A binder at this site on the Caenorhabditis briggsae DOMON domain-containing protein CBG21755 faces two kinds of chemistry: a helix bearing methionines and other nonpolar side chains, and adjoining strands and loops rich in polar and charged groups. The binder, a nanobody, has to cover the first while replacing the hydrogen bonds that the second makes with water. All structures and outcomes here are computed, not measured, and real binding may differ.

Target sequence: ATCDFENEVASMSWMVKGDVLQINFEHKNLTENRWASIAFGNGPGMTNLESIIFSRDDNNVITTNTGFTPKKKKVVVDDVSYVTVRNVQLKGDLLRITVTRPLGPAGPRDFSLDQCVNWIVVPGGALSNGKFKKHHGQIYFVKDVCAAKCTAQRMMRVLSNRIH

Starting nanobody: EVQLVESGGGLVQPGGSLTLSCAASGSIFRLLAMAWYRQAPGKKRELVAGIASDGYTNYMDSVKGRFTISRDNAKNSVYLQMNSLRAEDTAVYYCAALRSGGGSLKLYWGQGTLVTVSS

Backbone model:
Amino acid sequence: ATCDFENEVASMSWMVKGDVLQINFEHKNLTENRWASIAFGNGPGMTNLESIIFSRDDNNVITTNTGFTPKKKKVVVDDVSYVTVRNVQLKGDLLRITVTRPLGPAGPRDFSLDQCVNWIVVPGGALSNGKFKKHHGQIYFVKDVCAAKCTAQRMMRVLSNRIH
Amino acid sequence: EVQLVESGGGLVQPGGSLTLSCAASGSIFRLLAMAWYRQAPGKKRELVAGIASDGYTNYMDSVKGRFTISRDNAKNSVYLQMNSLRAEDTAVYYCAALRSGGGSLKLYWGQGTLVTVSS
């Protein structure tokens, strides 16, 4: 099972404890007045995707939103986020943030991650007048992520069985 | 590229104590499960202790109560505190990291540090 991701833009890992999914996300260069996101869904392309959106304003305030990307690739932001920020650190342009959500259905679309879907790292776009502008540049797919398999107990079992 | 560097091995008397350290390069290590393995001459490499990114730990039976694995994510480091050492603990100790990012599981290994328990 895939439980982590890294490239020169972002590092990410995820783990399930009981019914709660924890996502650790690091953006290596989130500059002022920009946003980045993790999107979830099987498309096609960038359509019909659930999103967690991280933004940095010009006062270095980090805001986390949830939303949905319909077929226009425009994020529709939820009035109330259904994820919980557990920790946030900003050092220079390096963002480190930990969020939790229910593994099962959550938010206004009853979106569940107790299933295998693609996860997509969107490295960012501009934040202008409080609005998330269209992203530019490359996005990164993590195909067929089965988050429910990413438990500490399973990882420890795998470590023990690799030698046997 | 993932790099792990062990230190702290040496010669110690039975009943003594030793702390092994593993320094990891790259920002992802604080997010990964980490482990210590050991390999005595003529034996298969075996898991000694593991620690998940959230701090959950597991130990082989013969070291429970004597060894403690810990991590310091700010320093990208993993430690093995070894107390009440016995001759049978003599081995090369390896730090390892578990990546699962490519759909398959891959262990990344350090070069090892020798622990000799001898009177």
């Amino acid at each position: 099972a895939t439980c982590d991701f890294e490239n020169e833009v972002a590092s990410m890992s995820w783990m399930v404890k009981g019914d709660v999914l924890q996502i650790n996300f690091e953006h290596k260069n989130l500059t002022e007045n920009r946003w980045a996101s993790i999107a979830f869904g099987n498309g096609p392309g960038m359509t019909n995707l659930e999103s967690i959106i991280f933004s940095r304003d010009d006062n270095n305030v980090i805001t986390t939103n949830t939303g949905f990307t319909p077929k226009k690739k425009k994020v529709v932001v939820d009035d109330v986020s259904y994820v919980t920020v557990r920790n946030v650190q900003l050092k220079g342009d390096l963002l480190r943030i930990t969020v939790t959500r229910p593994l099962g259905p959550a938010g206004p679309r009853d979106f569940s991650l107790d299933q295998c879907v693609n996860w997509i790292v969107v490295p960012g776009g501009a934040l202008s007048n409080g609005k998330f502008k269209k992203h530019h540049g490359q996005i990164y797919f993590v195909k067929d992520v089965c988050a429910a398999k990413c438990t500490a107990q399973r990882m420890m079992r795998v470590l023990s069985n690799r030698i046997h | 590229e993932v790099q792990l560097v062990e230190s702290g091995g040496g010669l110690v008397q039975p009943g003594g104590s030793l702390t092994l350290s593993c320094a990891a390069s790259g920002s992802i290590f604080r997010l990964l499960a980490m482990a210590w393995y050991r390999q005595a001459p003529g034996k298969k490499r075996e898991l000694v202790a593991g620690i998940a990114s959230d701090g959950y730990t597991n130990y082989m039976d013969s070291v429970k109560g004597r060894f403690t694995i810990s991590r310091d994510n700010a320093k990208n480091s993993v430690y093995l505190q070894m107390n009440s050492l016995r001759a049978e603990d003599t081995a090369v100790y390896y730090c390892a990291a578990l990546r699962s990012g490519g759909g398959s599981l891959k262990l990344y290994w350090g070069q090892g540090t020798l622990v000799t328990v001898s009177s």

Numbering is sequential along each chain and follows no antibody scheme. Every change is in the nanobody, and each design is compared with the parent sequence, the best one so far.

## Design 1

With p.Leu31Ser, p.Ile51Val, p.Ser53Phe and p.Leu107Ile, predicted binding is far weaker, and the parent sequence is kept. In the parent, Leu31 of CDR1 rests against target Ser11 and Met12, and Leu107 of CDR3 against target Arg162, while Ile51 and Ser53 of CDR2 make only marginal contact. Lost leucine packing or a crowded phenylalanine could be responsible, but the new complex is too uncertain to tell.

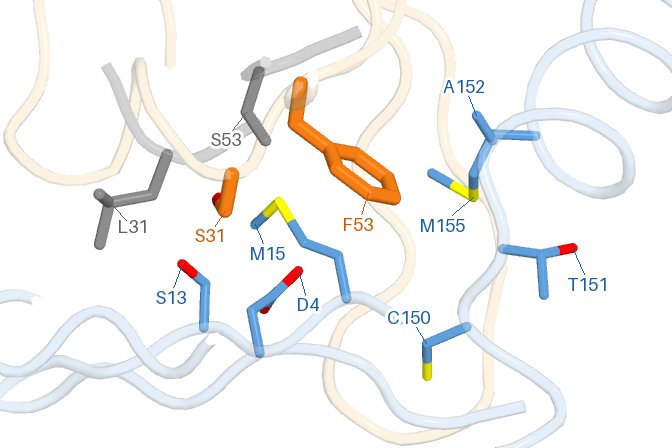
The changes p.Leu31Ser and p.Ser53Phe (old side chains gray, new ones orange) are shown with target Ser13, Met15 and Met155 (blue). These views use one predicted model apiece and draw its polar contacts as dashes; some don't hold up in repeat predictions, and the text doesn't count them.

## Design 2

The CDR3 changes p.Gly102Arg, p.Ser104Arg and p.Lys106Thr are predicted to impair binding greatly and are not retained. Beforehand, Gly102 only grazes target Thr2, and the other two residues have no consistent partner. The variant cannot be placed reliably on the target, and these sparse contacts do not explain the loss.

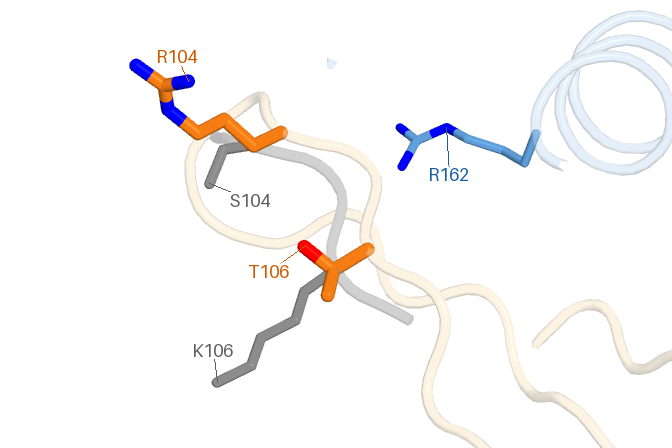
The changes p.Lys106Thr and p.Ser104Arg are shown with target Arg162.

## Design 3

Computed binding goes up slightly with p.Tyr56Thr and p.Lys106Thr, and both enter the parent sequence. In CDR2, the smaller Thr56 keeps the tyrosine's contact with target Ala152 but gives up target Met156. Thr106 now brushes target Arg162, and binder Ser100 gains a main-chain hydrogen bond with target Cys3. Removing a lysine near an arginine may ease repulsion, although neither change is tested alone.

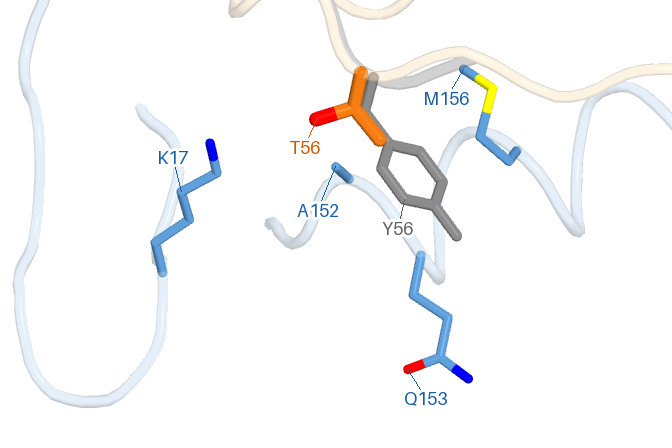
The change p.Tyr56Thr is shown with target Lys17, Ala152, Gln153 and Met156.

## Design 4

Combining p.Leu31Val, p.Ser100Tyr, p.Gly101Tyr and p.Leu105His leaves predicted binding about the same, so the parent sequence stands. The nanobody shifts, and Val31 loses the leucine's packing against target Ser11 to Ser13 and Asn24. Tyr100 keeps the main-chain bond to target Cys3 and reaches target Ala1 and Arg154. Tyr101 lies against target Thr2, and His105 preserves the leucine's contacts. Hydrogen bonds from positions 100 and 101 to target Asp4 disappear, so gains and losses may cancel.

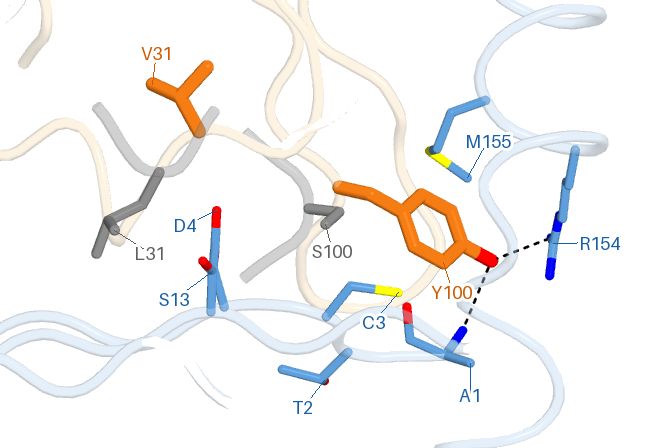
The changes p.Ser100Tyr and p.Leu31Val are shown with target Cys3, Asp4, Ser13 and Arg154.

## Design 5

Predicted binding is stronger with p.Ser100Ala, p.Gly101Ala and p.Ser104Arg, all of which are carried forward. Ala100 lacks the serine's hydrogen-bonding hydroxyl, but it sits against target Cys3 and extends the backbone pairing from that residue to target Asp4. Ala101 loses the glycine's bond to target Asp4, and Arg104 only skims target Ala1. Alanine may help CDR3 hold a shape suited to this pairing, though the contributions cannot be separated.

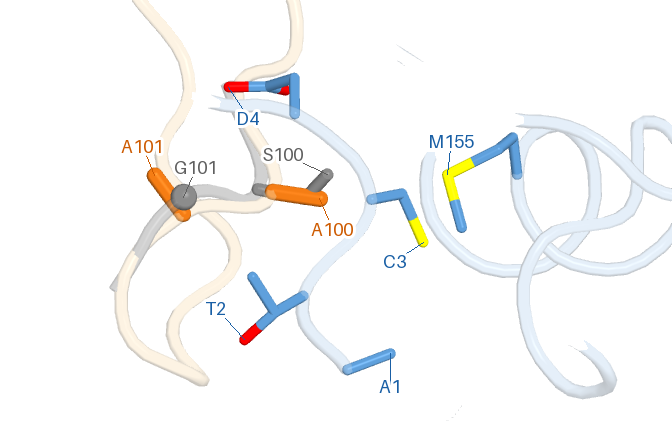
The changes p.Ser100Ala and p.Gly101Ala are shown with target Ala1 to Asp4 and Met155.

## Design 6

With p.Leu32Met and p.Asn58Lys, computed binding probably goes down, and the parent sequence is unchanged. Leu32 of CDR1 contacts target Asp4, whereas Met32 finds no stable partner in this model. Lys58 of CDR2 lies against target Met156, as the asparagine does. Binder Arg99 also loses its packing against target Asp4, suggesting a looser fit there.

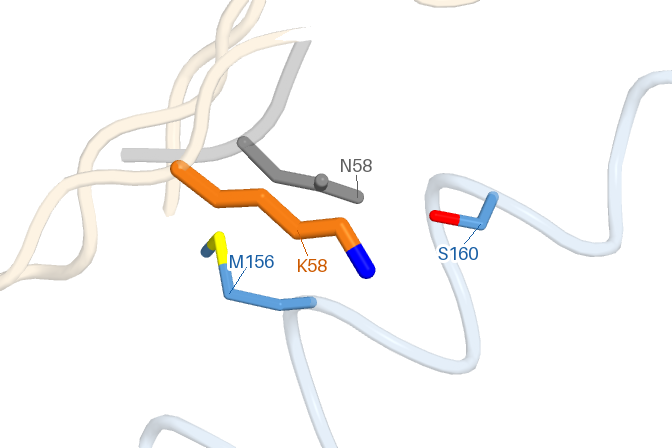
The change p.Asn58Lys is shown with target Met156 and Ser160.

## Design 7

Together, p.Leu32Met, p.Ala52Val, p.Asn58Lys and p.Gly102Arg are predicted to improve binding slightly, giving a new parent sequence. Met32 now leaves target Asp4 for the nonpolar side chains of target Cys3, Met15 and Met155. Val52 of CDR2 keeps the alanine's contact with target Ala152 and adds target Met15 and Met156. Lys58 stays against target Met156, and Arg102 hardly engages the target.

Only the changes at 52 and 102 distinguish this from design 6, and the added hydrophobic packing makes valine the likelier contributor. The parent now also holds all three changes from design 2, so their effect appears to depend on context.

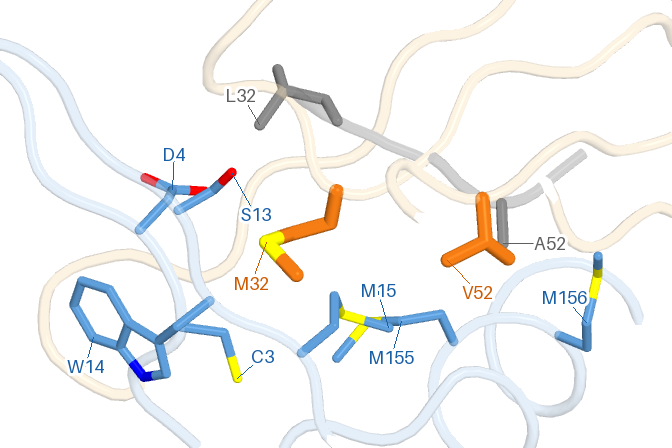
The changes p.Leu32Met and p.Ala52Val are shown with target Cys3, Met15, Met155 and Met156.

## Design 8

After p.Phe29Trp, p.Met32Trp and p.Ser53Val, computed binding goes down sharply, and none is kept. Trp29 retains the phenylalanine's contacts with target Asn24, Phe25, Glu26 and Arg96 and adds hydrogen bonds. Trp32 adds target Trp14 to the methionine's partners, and Val53 closes on target Met15, while binder Thr56 loses target Ala152. The contacts do not account for so large a loss, though the bulky indoles may strain the fit.

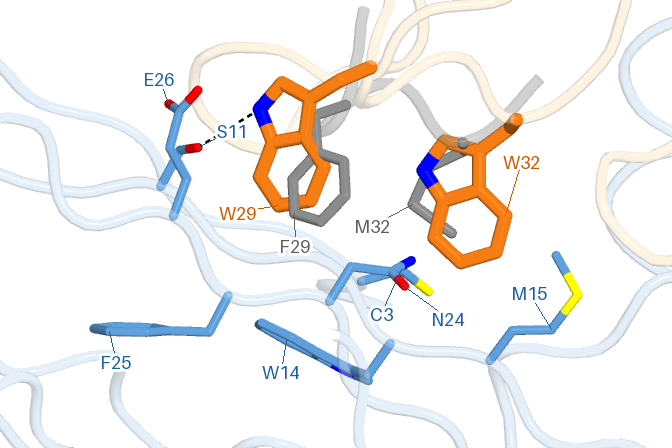
The changes p.Phe29Trp and p.Met32Trp are shown with target Trp14, Met15, Asn24 and Glu26.

## Design 9

The set p.Arg30Gly, p.Leu31Ile, p.Thr57Ile and p.Arg104Gly makes predicted binding much weaker and is discarded. Arg30 of CDR1 lies along target Glu6 and Ser11, forming a salt bridge with the former, whereas Gly30 offers only a backbone bond to target Ser13. The other three positions have little or no contact either way. Binder Met32 and Val52 also lose some packing, possibly because the glycines loosen the loops.

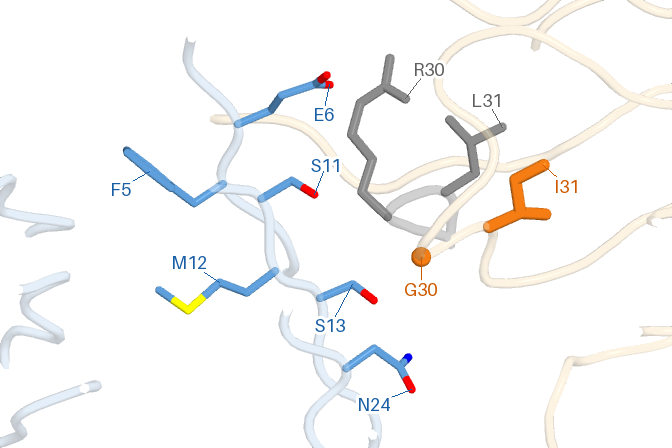
The changes p.Arg30Gly and p.Leu31Ile are shown with target Glu6, Ser11 and Ser13.

## Design 10

With p.Ser27Arg and p.Leu105Gln, predicted binding is slightly stronger, and both join the parent sequence. In CDR1, Ser27 hydrogen-bonds to target Glu26 and Arg96. Arg27 instead lies against target Glu6 and Glu8, whose negative charge may offset the nearby target Lys28. In CDR3, Gln105 keeps contact with target Val158 and trades target Met155 for a hydrogen bond to the backbone of target Ala1. The backbones of binder Phe29 and Arg30 gain bonds to target Ser11 and Ser13, respectively, although Arg30 loses its salt bridge. Either change could supply the gain.

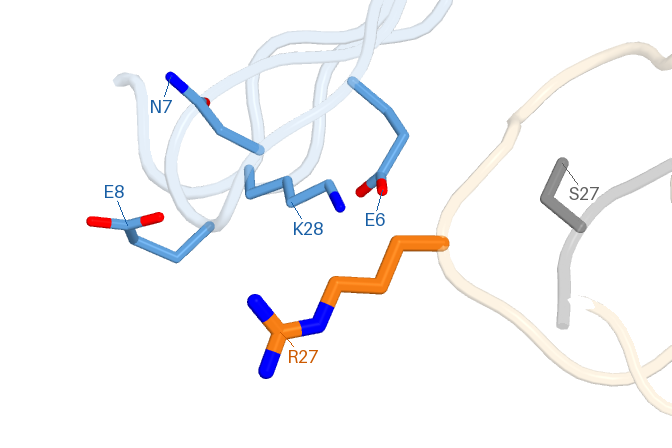
The change p.Ser27Arg is shown with target Glu6, Glu8 and Lys28, with the old binder laid onto the new pose.

## Design 11

The pair p.Ala100Gly and p.Ala101Gly is predicted to impair binding severely, so the alanines stay. Gly100 keeps a hydrogen bond to target Asp4 but loses the packing against target Cys3 and the backbone pairing with both residues. Position 101 remains in light contact only. Added flexibility probably makes the paired conformation of CDR3 more costly to adopt.

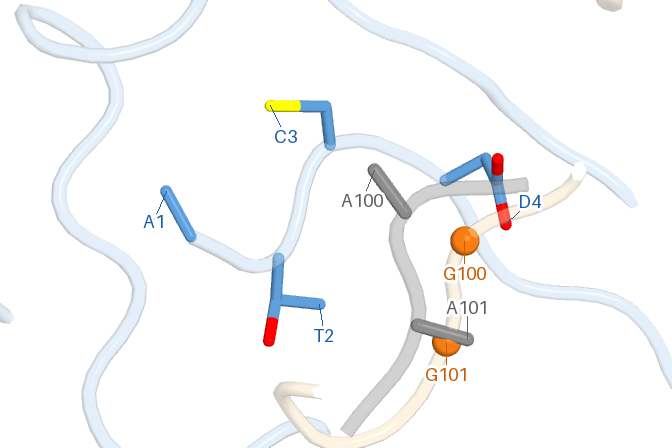
The changes p.Ala100Gly and p.Ala101Gly are shown with target Ala1 to Asp4.

## Design 12

Computed binding is essentially unchanged by p.Arg27Thr and p.Arg104Val, and the parent sequence is retained. Thr27 gives up the arginine's close contact with target Glu6 and Glu8, but also avoids the like charge of target Lys28. Position 104 just reaches target Ala1 with either side chain. Neither arginine therefore appears essential.

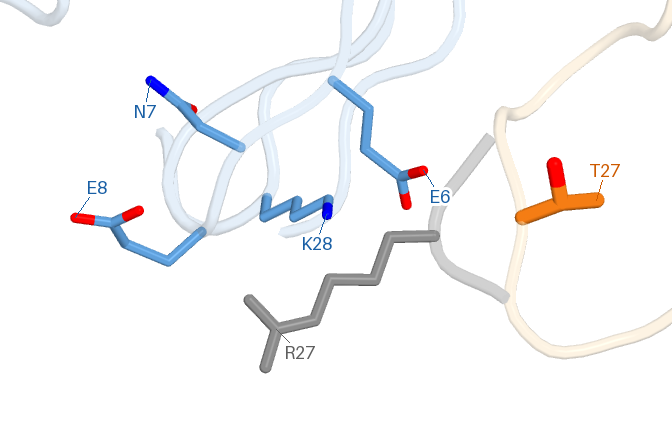
The change p.Arg27Thr is shown with target Glu6, Asn7, Glu8 and Lys28.

## Design 13

Predicted binding is far weaker with p.Ile28Asn and p.Leu98Tyr, which are dropped. In the parent, Ile28 of CDR1 meets target Glu6, and Leu98 of CDR3 fits against Met155 and Val158 of the target helix. A larger, hydroxyl-bearing ring may suit that nonpolar patch poorly, but no dependable complex is obtained, and Asn28 could also be responsible.

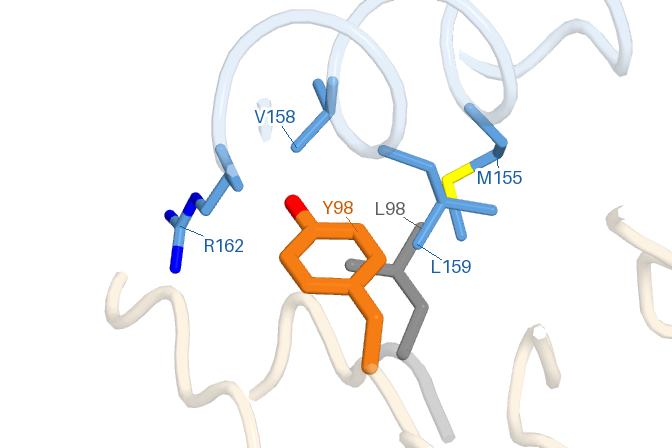
The change p.Leu98Tyr is shown with target Met155, Val158, Leu159 and Arg162.

## Design 14

With p.Ala33Trp and p.Ala100Tyr, computed binding goes down steeply, and the parent sequence remains. Ala33 of CDR1 lies just within reach of target Met155 and Leu159, and Ala100 pairs with target Cys3 and Asp4. The variant's contacts are too uncertain to read. Because Tyr100 is tolerated in design 4, albeit in another background, crowding by Trp33 is the more plausible cause.

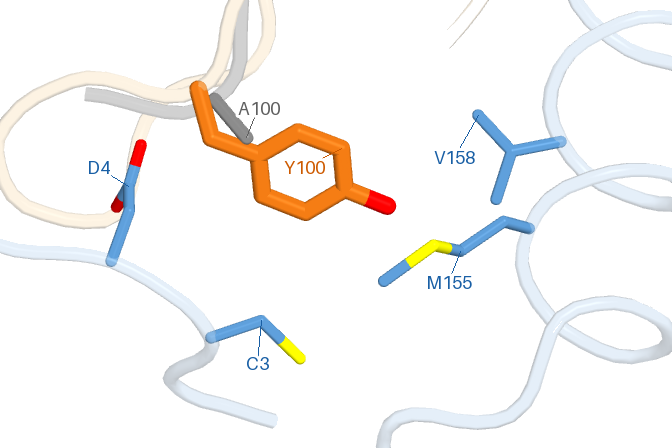
The change p.Ala100Tyr is shown with target Cys3, Asp4, Met155 and Val158, with the old binder laid onto the new pose.

## The final sequence

Design 10 is the best overall, with a confidently modelled interface and far stronger predicted binding than the start. It carries p.Ser27Arg, p.Leu32Met, p.Ala52Val, p.Tyr56Thr, p.Asn58Lys, p.Ser100Ala, p.Gly101Ala, p.Gly102Arg, p.Ser104Arg, p.Leu105Gln and p.Lys106Thr.

Final nanobody: EVQLVESGGGLVQPGGSLTLSCAASGRIFRLMAMAWYRQAPGKKRELVAGIVSDGTTKYMDSVKGRFTISRDNAKNSVYLQMNSLRAEDTAVYYCAALRAARGRQTLYWGQGTLVTVSS

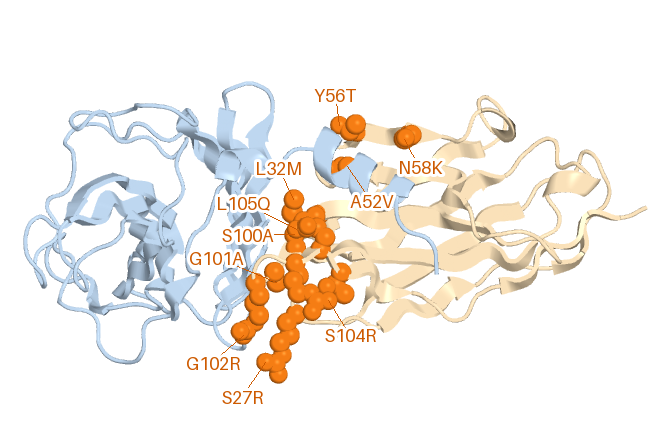
The final complex is shown with the target in pale blue, the binder in pale orange and side chains that differ from the start as orange spheres.

## What the predictions favor

Against the target helix and the adjacent target Met15, the predictions favor moderately sized nonpolar side chains: binder Met32, Val52 and Leu98, with binder Ala35 and Leu47 covering target Leu159. At the target's amino terminus, they favor alanines at binder positions 100 and 101, with the backbone of Ala100 paired to target Cys3 and Asp4 and binder Arg99 forming a salt bridge to that aspartate. On the polar strands, the modelled interface rests on packing by binder Ile28 and Phe29 and on hydrogen bonds from Arg30 and the Phe29 backbone. Binder positions 27 and 104 appear more permissive.

The predictions disfavor designs that introduce glycine at binder position 30 or at 100 and 101, or large aromatic residues at 32, 33 or 98. Each of these is tested alongside other changes, so the individual penalties remain inferences.